# Substitutions in a nanobody designed against a PucR helix-turn-helix protein

The target was a PucR C-terminal helix-turn-helix domain-containing protein from an Actinomycetes bacterium.

Target sequence: MTDRPDELQRFYSETLEPLIAYDEQYETELVQTLETFLDRDGNVAQTAQRLYTHRHTVRYRLERVRELSGLDVGSSDGRERLSLGLKAMRVLGIAAPRGPATEAGAEAGRVPGGPQDRQR

Starting nanobody, numbered sequentially along the chain: QVQLVESGGGLVQAGGSLRLSCAASGFPIIYYLIYWYRQAPGKEREWVAAISGDGSMIEYADSVKGRFTISRDNAKNTVYLQMNSLKPEDTAVYYCYVETRRGYWGQGTQVTVSA

The two are predicted to dock like this:
């Protein structure tokens, strides 16, 4: 599937393109959140920490990922396909919108809550 | 263009109630997660409650569960925080916050709860 350019474009269009379009339209960070979530082995708390945001924001964004892509980050198959979508995006030279992930952003968005260290 | 304006703060005696409003302009709240935060003098800003504009998520900090209720009116593009059974430790500046790529804060509204 990913061995041919037209198949790669179709796979990207079915998985990541809706997320990028949403991020562009509404100034959100679904793609960046998804990338970080997969990089942190599906750990919501570590994702929130890396993005300087609250766990509730991460969970909300990942639910939007499921709604827009049809793929569930809570399943192995969903994670694998979304990871392939991200690779397709990179091979195609498509850049995802990114926010200013800075210390200032952490002060604006992250506040230590109750048991944020708890695994999802 | 994005703006959040809090209102409804004031001075109230312990056990009393206040209703805060967060009027949003420049974006429709239905697509976003909106937080209430508060900051007491000399303390870090802490989250209080969150609501998604589509109603799929409502969450509260443990310290306010059962006493505060977050709600929204998407037609008025406004989020509310109904605060009941207020305690002196609820004294703070209350801010609303929209979680976007940049994040936007309102100016805050003072809530003072006297013993």
């Amino acid at each position: 599937m990913t061995d041919r350019p037209d198949e790669l474009q179709r796979f990207y269009s079915e998985t990541l393109e809706p997320l990028i379009a949403y991020d562009e339209q509404y100034e959100t960070e679904l793609v960046q959140t998804l990338e970080t979530f997969l990089d942190r082995d599906g750990n919501v708390a570590q994702t929130a920490q890396r993005l300087y945001t609250h766990r509730h924001t991460v969970r909300y964004r990942l639910e939007r990922v499921r709604e827009l892509s049809g793929l569930d980050v809570g399943s192995s198959d969903g994670r694998e396909r979304l990871s392939l979508g991200l690779k397709a995006m990179r091979v195609l030279g498509i850049a995802a919108p990114r926010g200013p992930a800075t210390e200032a952003g952490a002060e604006a968005g992250r506040v230590p809550g109750g048991p944020q260290d708890r695994q999802r | 263009q994005v703006q959040l304006v809090e209102s409804g703060g004031g001075l109230v005696q312990a056990g009393g109630s206040l209703r805060l409003s967060c009027a949003a302009s420049g974006f429709p709240i239905i697509y976003y997660l909106i937080y209430w935060y508060r900051q007491a003098p000399g303390k870090e800003r802490e989250w209080v409650a969150a609501i998604s504009g589509d109603g799929s998520m409502i969450e509260y900090a443990d310290s306010v569960k059962g006493r505060f209720t977050i709600s929204r009116d998407n037609a008025k593009n406004t989020v509310y925080l109904q605060m009941n059974s207020l305690k002196p430790e609820d004294t703070a500046v209350y801010y609303c916050y929209v979680e976007t790529r940049r994040g936007y804060w309102g100016q805050g509204t003072q809530v003072t709860v006297s013993a």

All structures and effects on binding described here were computed predictions, not measurements.

## S52R+E99D

In the starting nanobody, the first incumbent, Ser52 of CDR2 lay against target Tyr60. Glu99 of CDR3 hydrogen-bonded to the target's Thr53, touched its Thr57 and formed a salt bridge with its Arg61. The S52R+E99D variant, set against the incumbent, was predicted to be a far weaker binder. No reliable complex emerged. Arginine may have crowded target Tyr60, or the shorter aspartate may have fallen short of glutamate's partners.

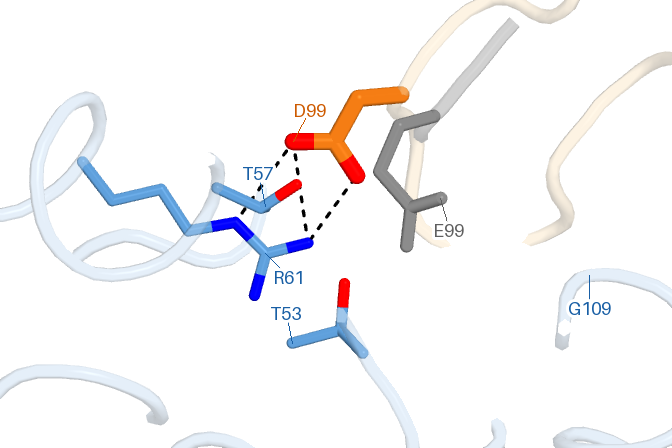
E99D is shown with the old side chain gray, the new one orange, and target Thr53, Thr57 and Arg61 blue. In every panel, a dashed line is a polar contact in that particular model; the text goes by what most predictions agree on, which may be fewer bonds.

## R101Y

Binder Arg101, in CDR3, hydrogen-bonded to the backbone of target Asp23 and Thr28, paired backbones with target Glu27, and lay along target Glu27, Glu29, Arg98 and Gly99. Against the target, R101Y made for a far worse predicted binder, with no dependable placement. A rigid, neutral ring probably suited this acidic stretch much less than a flexible, positively charged side chain.

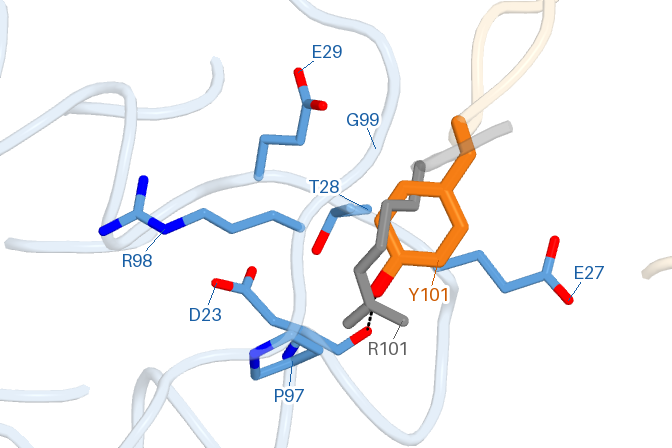
R101Y is shown with target Asp23, Glu27, Thr28 and Glu29.

## Y97K

Tyr97 of the binder's CDR3 only grazed target Gly109. Variant Y97K was predicted to preserve affinity and was not adopted. The nanobody shifted, and its Lys97 found no lasting partner, suggesting that the tyrosine had contributed little that could be lost.

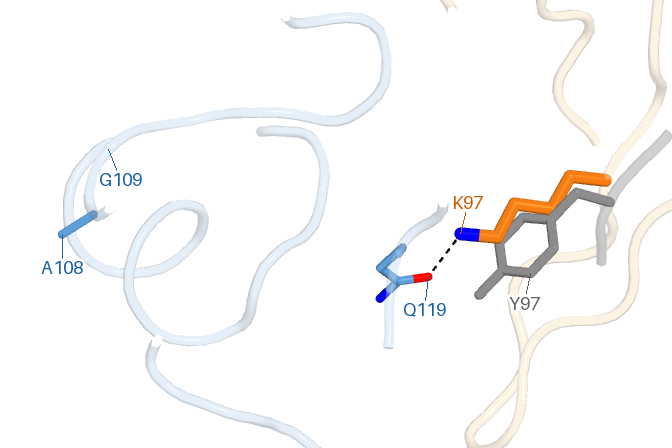
Y97K appears with target Ala108, Gly109 and Gln119.

## Y31S+Y32F+D54V

Tyr31 and Tyr32 of the binder's CDR1 rested on target Tyr26, with Tyr32 also hydrogen-bonding to its backbone. Binder Asp54 formed a salt bridge with target Arg64. Set against the incumbent, Y31S+Y32F+D54V was modelled as a far weaker binder and could not be placed with confidence. Removing a ring, a hydroxyl and a charge together left it unclear which loss mattered.

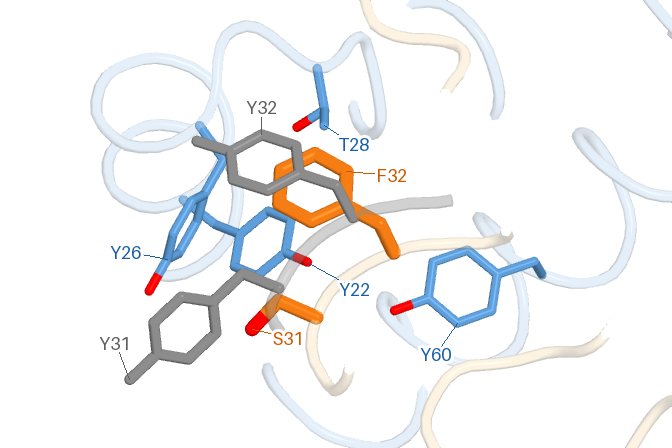
Y31S and Y32F are shown with target Tyr22, Tyr26, Thr28 and Tyr60.

## Y97F+E99I

Binder Tyr97 brushed target Gly109, while binder Glu99 engaged target Thr53, Thr57 and Arg61. Y97F+E99I made for a much worse binder in the prediction, which yielded no trustworthy arrangement. An isoleucine side chain can neither accept a hydrogen bond nor pair with arginine, so E99I was the likelier cause, although it was not isolated.

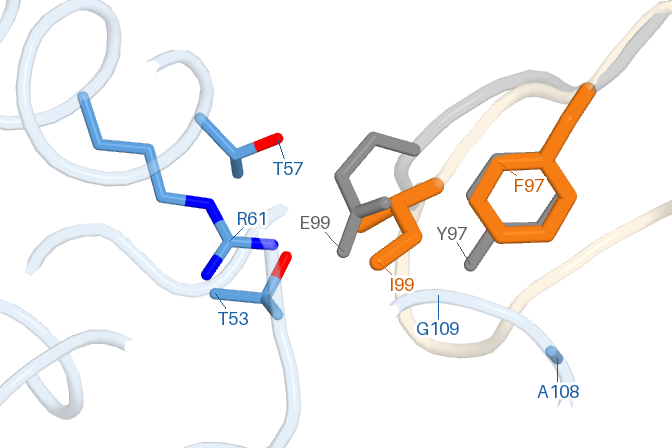
E99I and Y97F, laid onto the earlier design's pose, appear with target Thr53, Thr57, Arg61 and Gly109.

## Y31W+Y97I+T100D

Binder Tyr31 leaned on target Tyr26. Binder Tyr97 made only glancing contact with target Gly109, as did binder Thr100 with target Glu27 and Arg61. Variant Y31W+Y97I+T100D was predicted to lower affinity sharply, and its binding mode was unresolved. Aspartate may have been repelled by target Glu27, though the altered shapes at binder positions 31 and 97 could also have been responsible.

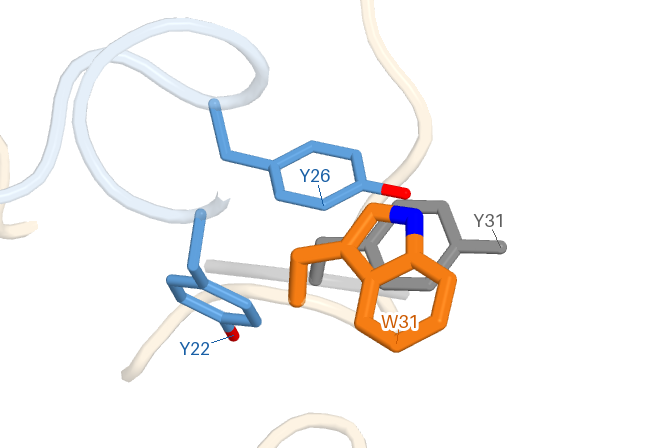
Y31W is shown with target Tyr22 and Tyr26.

## Y97W

Tryptophan replaced binder Tyr97, which scarcely reached target Gly109. The Y97W variant, set against the incumbent, was a far weaker predicted binder, lacking a credible docked structure. So marginal a contact did not explain the loss. Since lysine had been tolerated, the broad indole perhaps did not fit or disturbed the shape of CDR3.

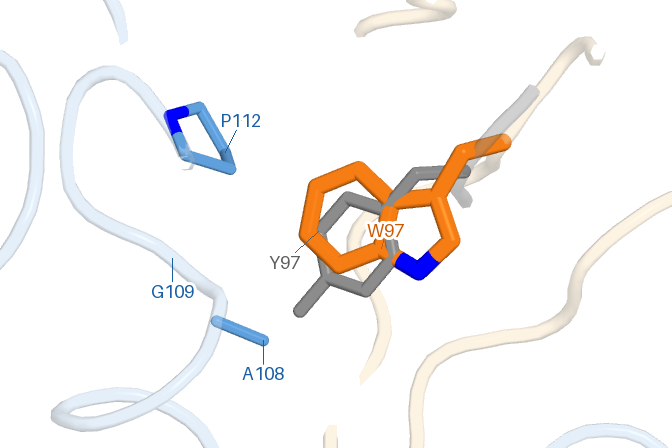
Y97W appears with target Ala108, Gly109 and Pro112.

## Y35T+S56L+Y97F

Binder Tyr35 pressed against target His54 and hydrogen-bonded to the side chain and backbone of target Thr57. Binder Ser56 and Tyr97 skimmed target Tyr60 and Gly109, respectively. Y35T+S56L+Y97F made for an essentially unchanged predicted binder, and the incumbent stayed.

The nanobody moved. Its Thr35 and Phe97 had no persistent contacts, its Leu56 just reached target Glu67, and its Glu99 lost the bond to target Thr53. The contacts did not reveal why these losses were tolerated.

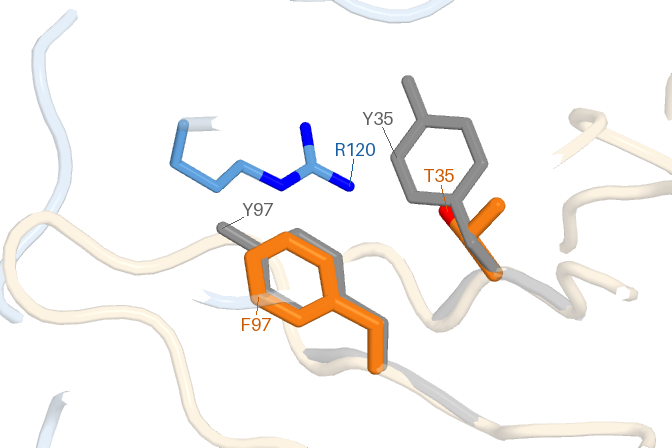
Y35T and Y97F are shown with target Arg120, the old binder laid onto the new pose.

## R101A

Alanine replaced binder Arg101, which had reached the backbone of target Asp23 and Thr28 while lying along the Glu27–Glu29 loop. Variant R101A was computed to be affinity-lowering. In a shifted complex, binder Ala101 kept the backbone pairing with target Glu27 and touched that loop and target Pro100, but the other hydrogen bonds were gone. The arginine side chain therefore seemed to add a grip that the main chain could not supply.

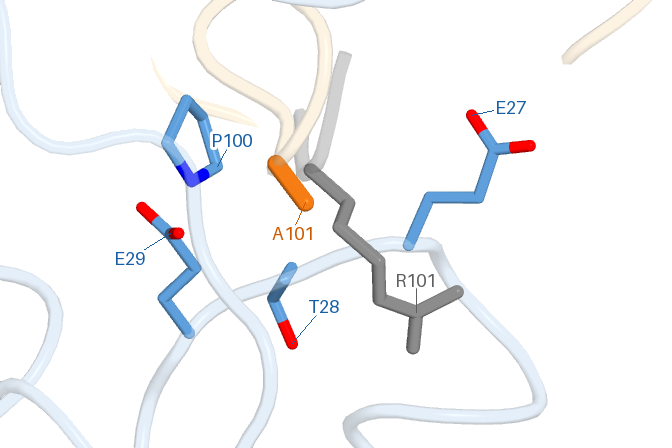
R101A is shown with target Glu27, Thr28, Glu29 and Pro100, the old binder laid onto the new pose.

## S52A

Binder Ser52 sat against target Tyr60 without hydrogen-bonding to the target. The S52A variant, set against the incumbent, was predicted to be a stronger binder and was carried forward.

Ala52 kept the same contact. Elsewhere, binder Arg101 gained contact with target Pro97, and binder Glu99 drew away from target Thr57. Burying an unpaired hydroxyl is costly, so a plain methyl group was plausibly the better neighbour for the aromatic ring.

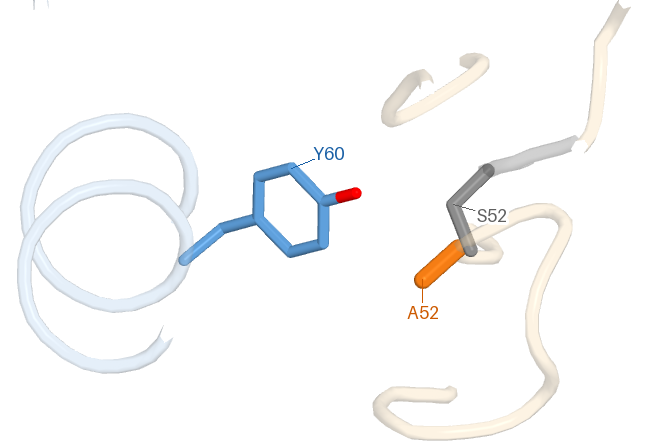
S52A is shown with target Tyr60.

## Y31H+A52W

In the new incumbent, binder Tyr31 touched target Tyr26 and hydrogen-bonded through its backbone to target Tyr22 and Tyr60. Binder Ala52 also met Tyr60. Y31H+A52W made for a far worse predicted binder.

His31 retained those contacts and added a hydrogen bond to target Tyr26, Trp52 touched target Tyr60 and Glu63, and binder Leu33 and Glu99 met target Thr57. These gains did not explain the decline, but the nanobody had shifted, perhaps pushed by the bulky tryptophan.

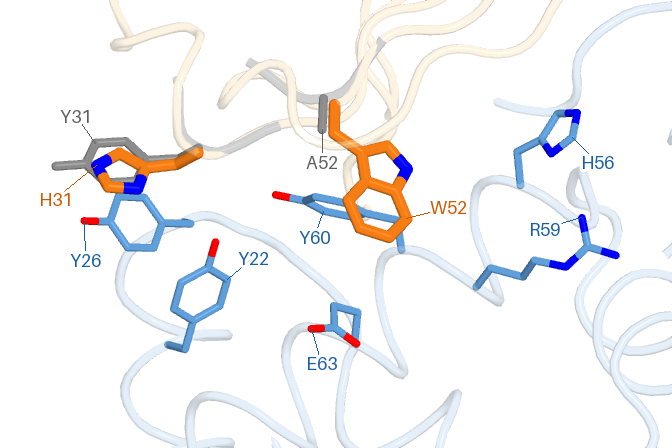
Y31H and A52W appear with target Tyr22, Tyr26, Tyr60 and Glu63.

## P28D+D54N+T100S

Binder Pro28 had no regular partner, and binder Thr100 lay against target Glu27. Binder Asp54 paired with target Arg64 but also sat near the like charge of target Glu67. Variant P28D+D54N+T100S was predicted to enhance affinity and became the incumbent.

Asp28 made no stable contact, and Asn54 gave up the salt bridge, only brushing target Tyr60 and Arg64. Ser100 stayed against target Glu27 and gained a hydrogen bond from its backbone to target Arg61. That bond or relief of charge repulsion may have helped, but no substitution could be credited separately.

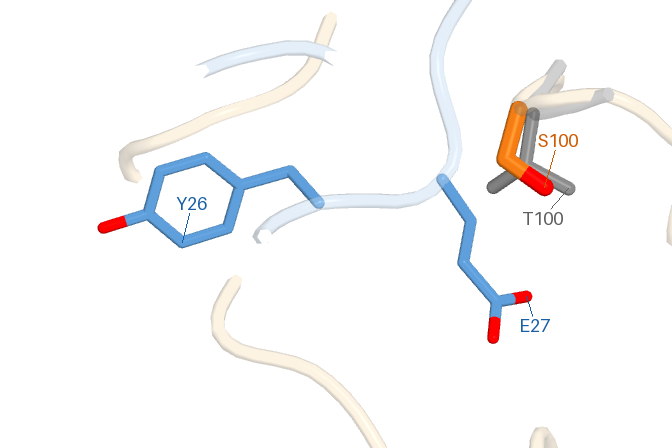
T100S is shown with target Tyr26 and Glu27.

## Y32W+S100I+R101Y

Binder Tyr32 hydrogen-bonded to the backbone of target Tyr26, binder Ser100 contacted target Glu27 and Arg61, and binder Arg101 held target Asp23 and the Glu27–Glu29 loop. Compared with the incumbent, Y32W+S100I+R101Y was expected to bind far more weakly. No convincing complex formed. R101Y had been damaging alone in the starting design and may have sufficed here.

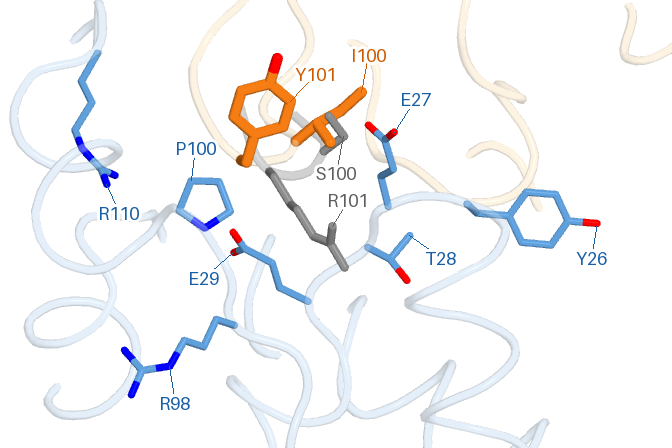
R101Y and S100I appear with target Tyr26, Glu27, Thr28 and Glu29.

## Y31M+L33Y+S100I

Binder Tyr31 contacted target Tyr26 and Tyr60, binder Leu33 nestled against target His56 and Tyr60, and binder Ser100 met target Glu27 and Arg61. Against the target, Y31M+L33Y+S100I made for a much worse modelled binder of uncertain orientation. Tyrosine may have been too large for leucine's place against the target helix, although the other substitutions could have contributed.

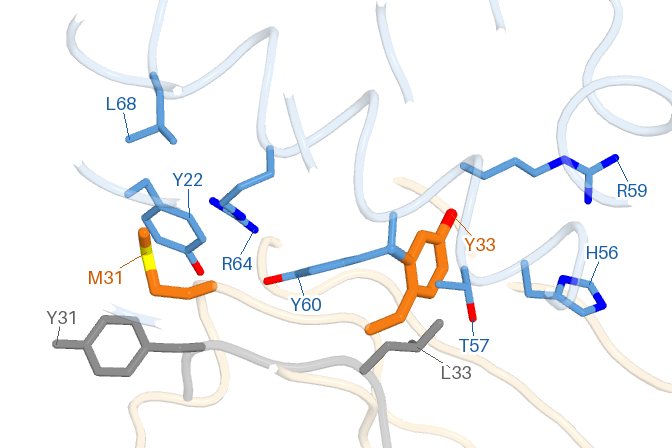
Y31M and L33Y are shown with target Tyr22, His56, Thr57 and Tyr60.

## Y31L+L33M+Y97G

Binder Tyr31 and Leu33 together covered target Tyr26, His56 and Tyr60, and binder Tyr97 now rested on target Val111. Variant Y31L+L33M+Y97G was computed to be strongly affinity-lowering, with no reliable contacts to inspect. Losing the aromatic rings may have weakened packing, and glycine may have loosened the base of CDR3.

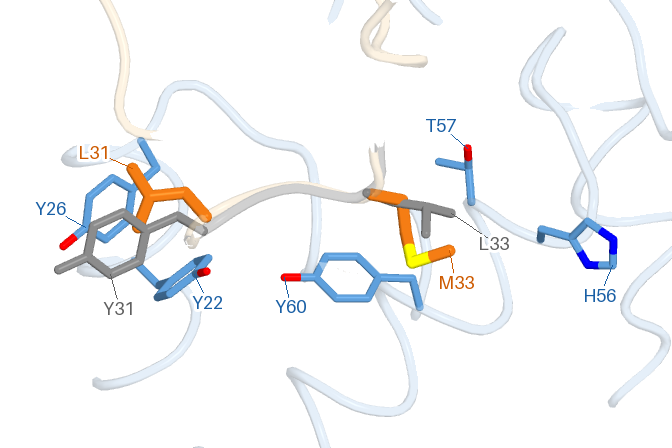
Y31L and L33M, laid onto the earlier design's pose, appear with target Tyr26, His56 and Tyr60.

## S100R+G103R

Binder Ser100 touched target Glu27 and bonded through its backbone to target Arg61, while binder Gly103 paired backbones with target Ala108. The S100R+G103R variant was predicted to be a stronger binder than the incumbent and replaced it.

In the shifted complex, Arg100 kept only the Glu27 contact. Arg103 hydrogen-bonded to the backbone of target Tyr52 and lay against target Pro112. The binder's framework Tyr37 also met that proline and bonded to its backbone, while binder Arg101 released target Asp23. Longer reach from position 103 and positive charge near the acidic loop were both plausible contributors.

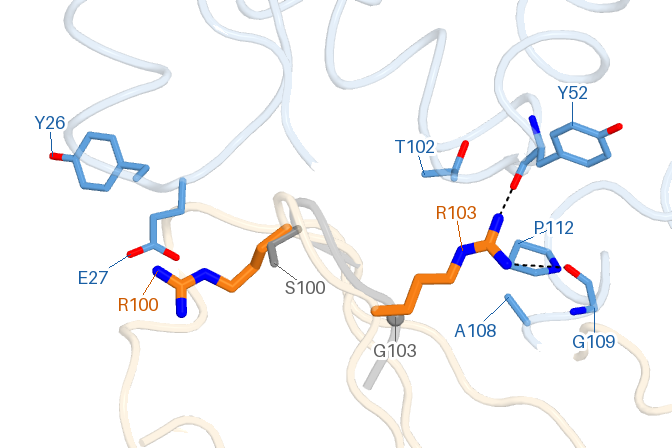
G103R and S100R are shown with target Glu27, Tyr52, Ala108 and Pro112.

## Y31W+L33S+Y35L

Binder Tyr31 contacted target Tyr26 and Tyr60, binder Leu33 touched target His56 and Tyr60, and binder Tyr35 engaged target His54 and Thr57. Y31W+L33S+Y35L made for a worse predicted binder.

Trp31 and Leu35 kept their predecessors' packing but not their hydrogen bonds. Ser33 left target Tyr60 and bonded to target His56, which gained contacts with binder Ala50, Met57 and Glu59 but lost binder Trp47. This rearrangement apparently did not repay the losses.

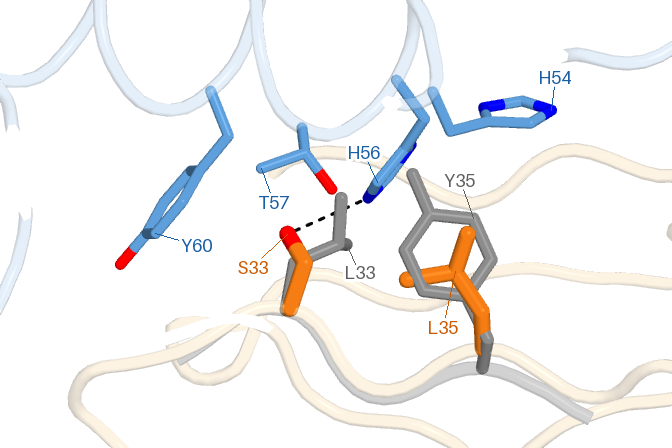
Y35L and L33S appear with target His54, His56, Thr57 and Tyr60.

## Y31G+M57F

Binder Tyr31 lay on target Tyr26 and bonded through its backbone to target Tyr60, while binder Met57 lay across target Arg59 and Tyr60. Variant Y31G+M57F was predicted to lower affinity greatly.

Gly31 merely grazed target Tyr22, Tyr26 and Tyr60, and Phe57 touched target His56 instead of methionine's partners. Binder Arg101 and Arg103 gained bonds to the backbone of target Asp23 and Leu51, respectively, but binder Tyr37 lost its bond to target Pro112. Uncovering the target's tyrosines probably outweighed the gains.

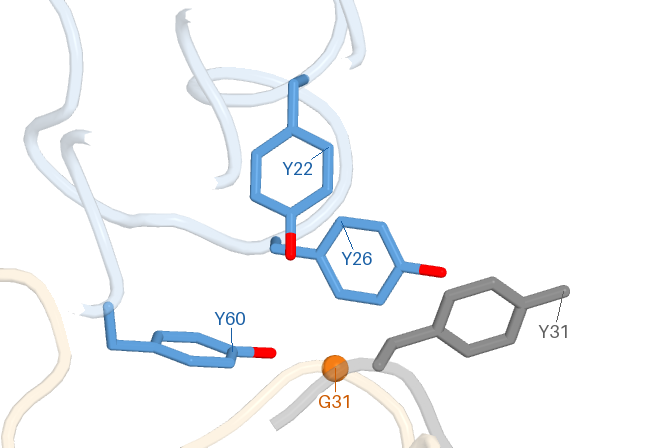
Y31G is shown with target Tyr22, Tyr26 and Tyr60.

## P28D+S52A+D54N+T100R+G103R

The best design combined these substitutions, with position 100 having passed through serine. It had a confidently modelled interface and was predicted to bind far better than the starting nanobody.

Final sequence: QVQLVESGGGLVQAGGSLRLSCAASGFDIIYYLIYWYRQAPGKEREWVAAIAGNGSMIEYADSVKGRFTISRDNAKNTVYLQMNSLKPEDTAVYYCYVERRRRYWGQGTQVTVSA

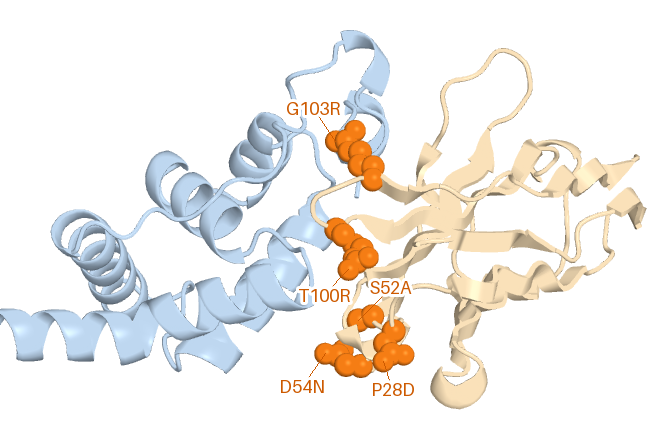
The final complex is shown with the target pale blue, the binder pale orange and the side chains that differ from the start as orange spheres.

The predictions favored a positively charged CDR3 facing the target's acidic stretch. Binder Arg101 had the clearest support, and in the final design it formed salt bridges with target Glu24 and Glu29 while holding the loop backbone. Arginines at binder positions 100 and 103 were favored as a pair. Binder Glu99 supplied the opposite charge for target Arg61, although it was never changed alone.

Around target Tyr26, His56 and Tyr60, the favored binder offered aromatic rings at positions 31 and 32, medium-sized hydrophobic side chains at 33 and 57, and a small nonpolar one at 52. Every variant lacking binder Tyr31 fared worse, though each carried other substitutions. Binder Tyr35, Tyr37, Trp47 and Glu59 extended the interface, with Tyr35 replaceable in one combination. Neutral asparagine at binder position 54 belonged to an improved variant despite the lost salt bridge.

The predictions argued most directly against tyrosine or alanine at binder position 101 and tryptophan at 97. Less directly, they disfavored bulk at 52, replacement of Leu33 or Glu99, and loss of packing against the target's tyrosines.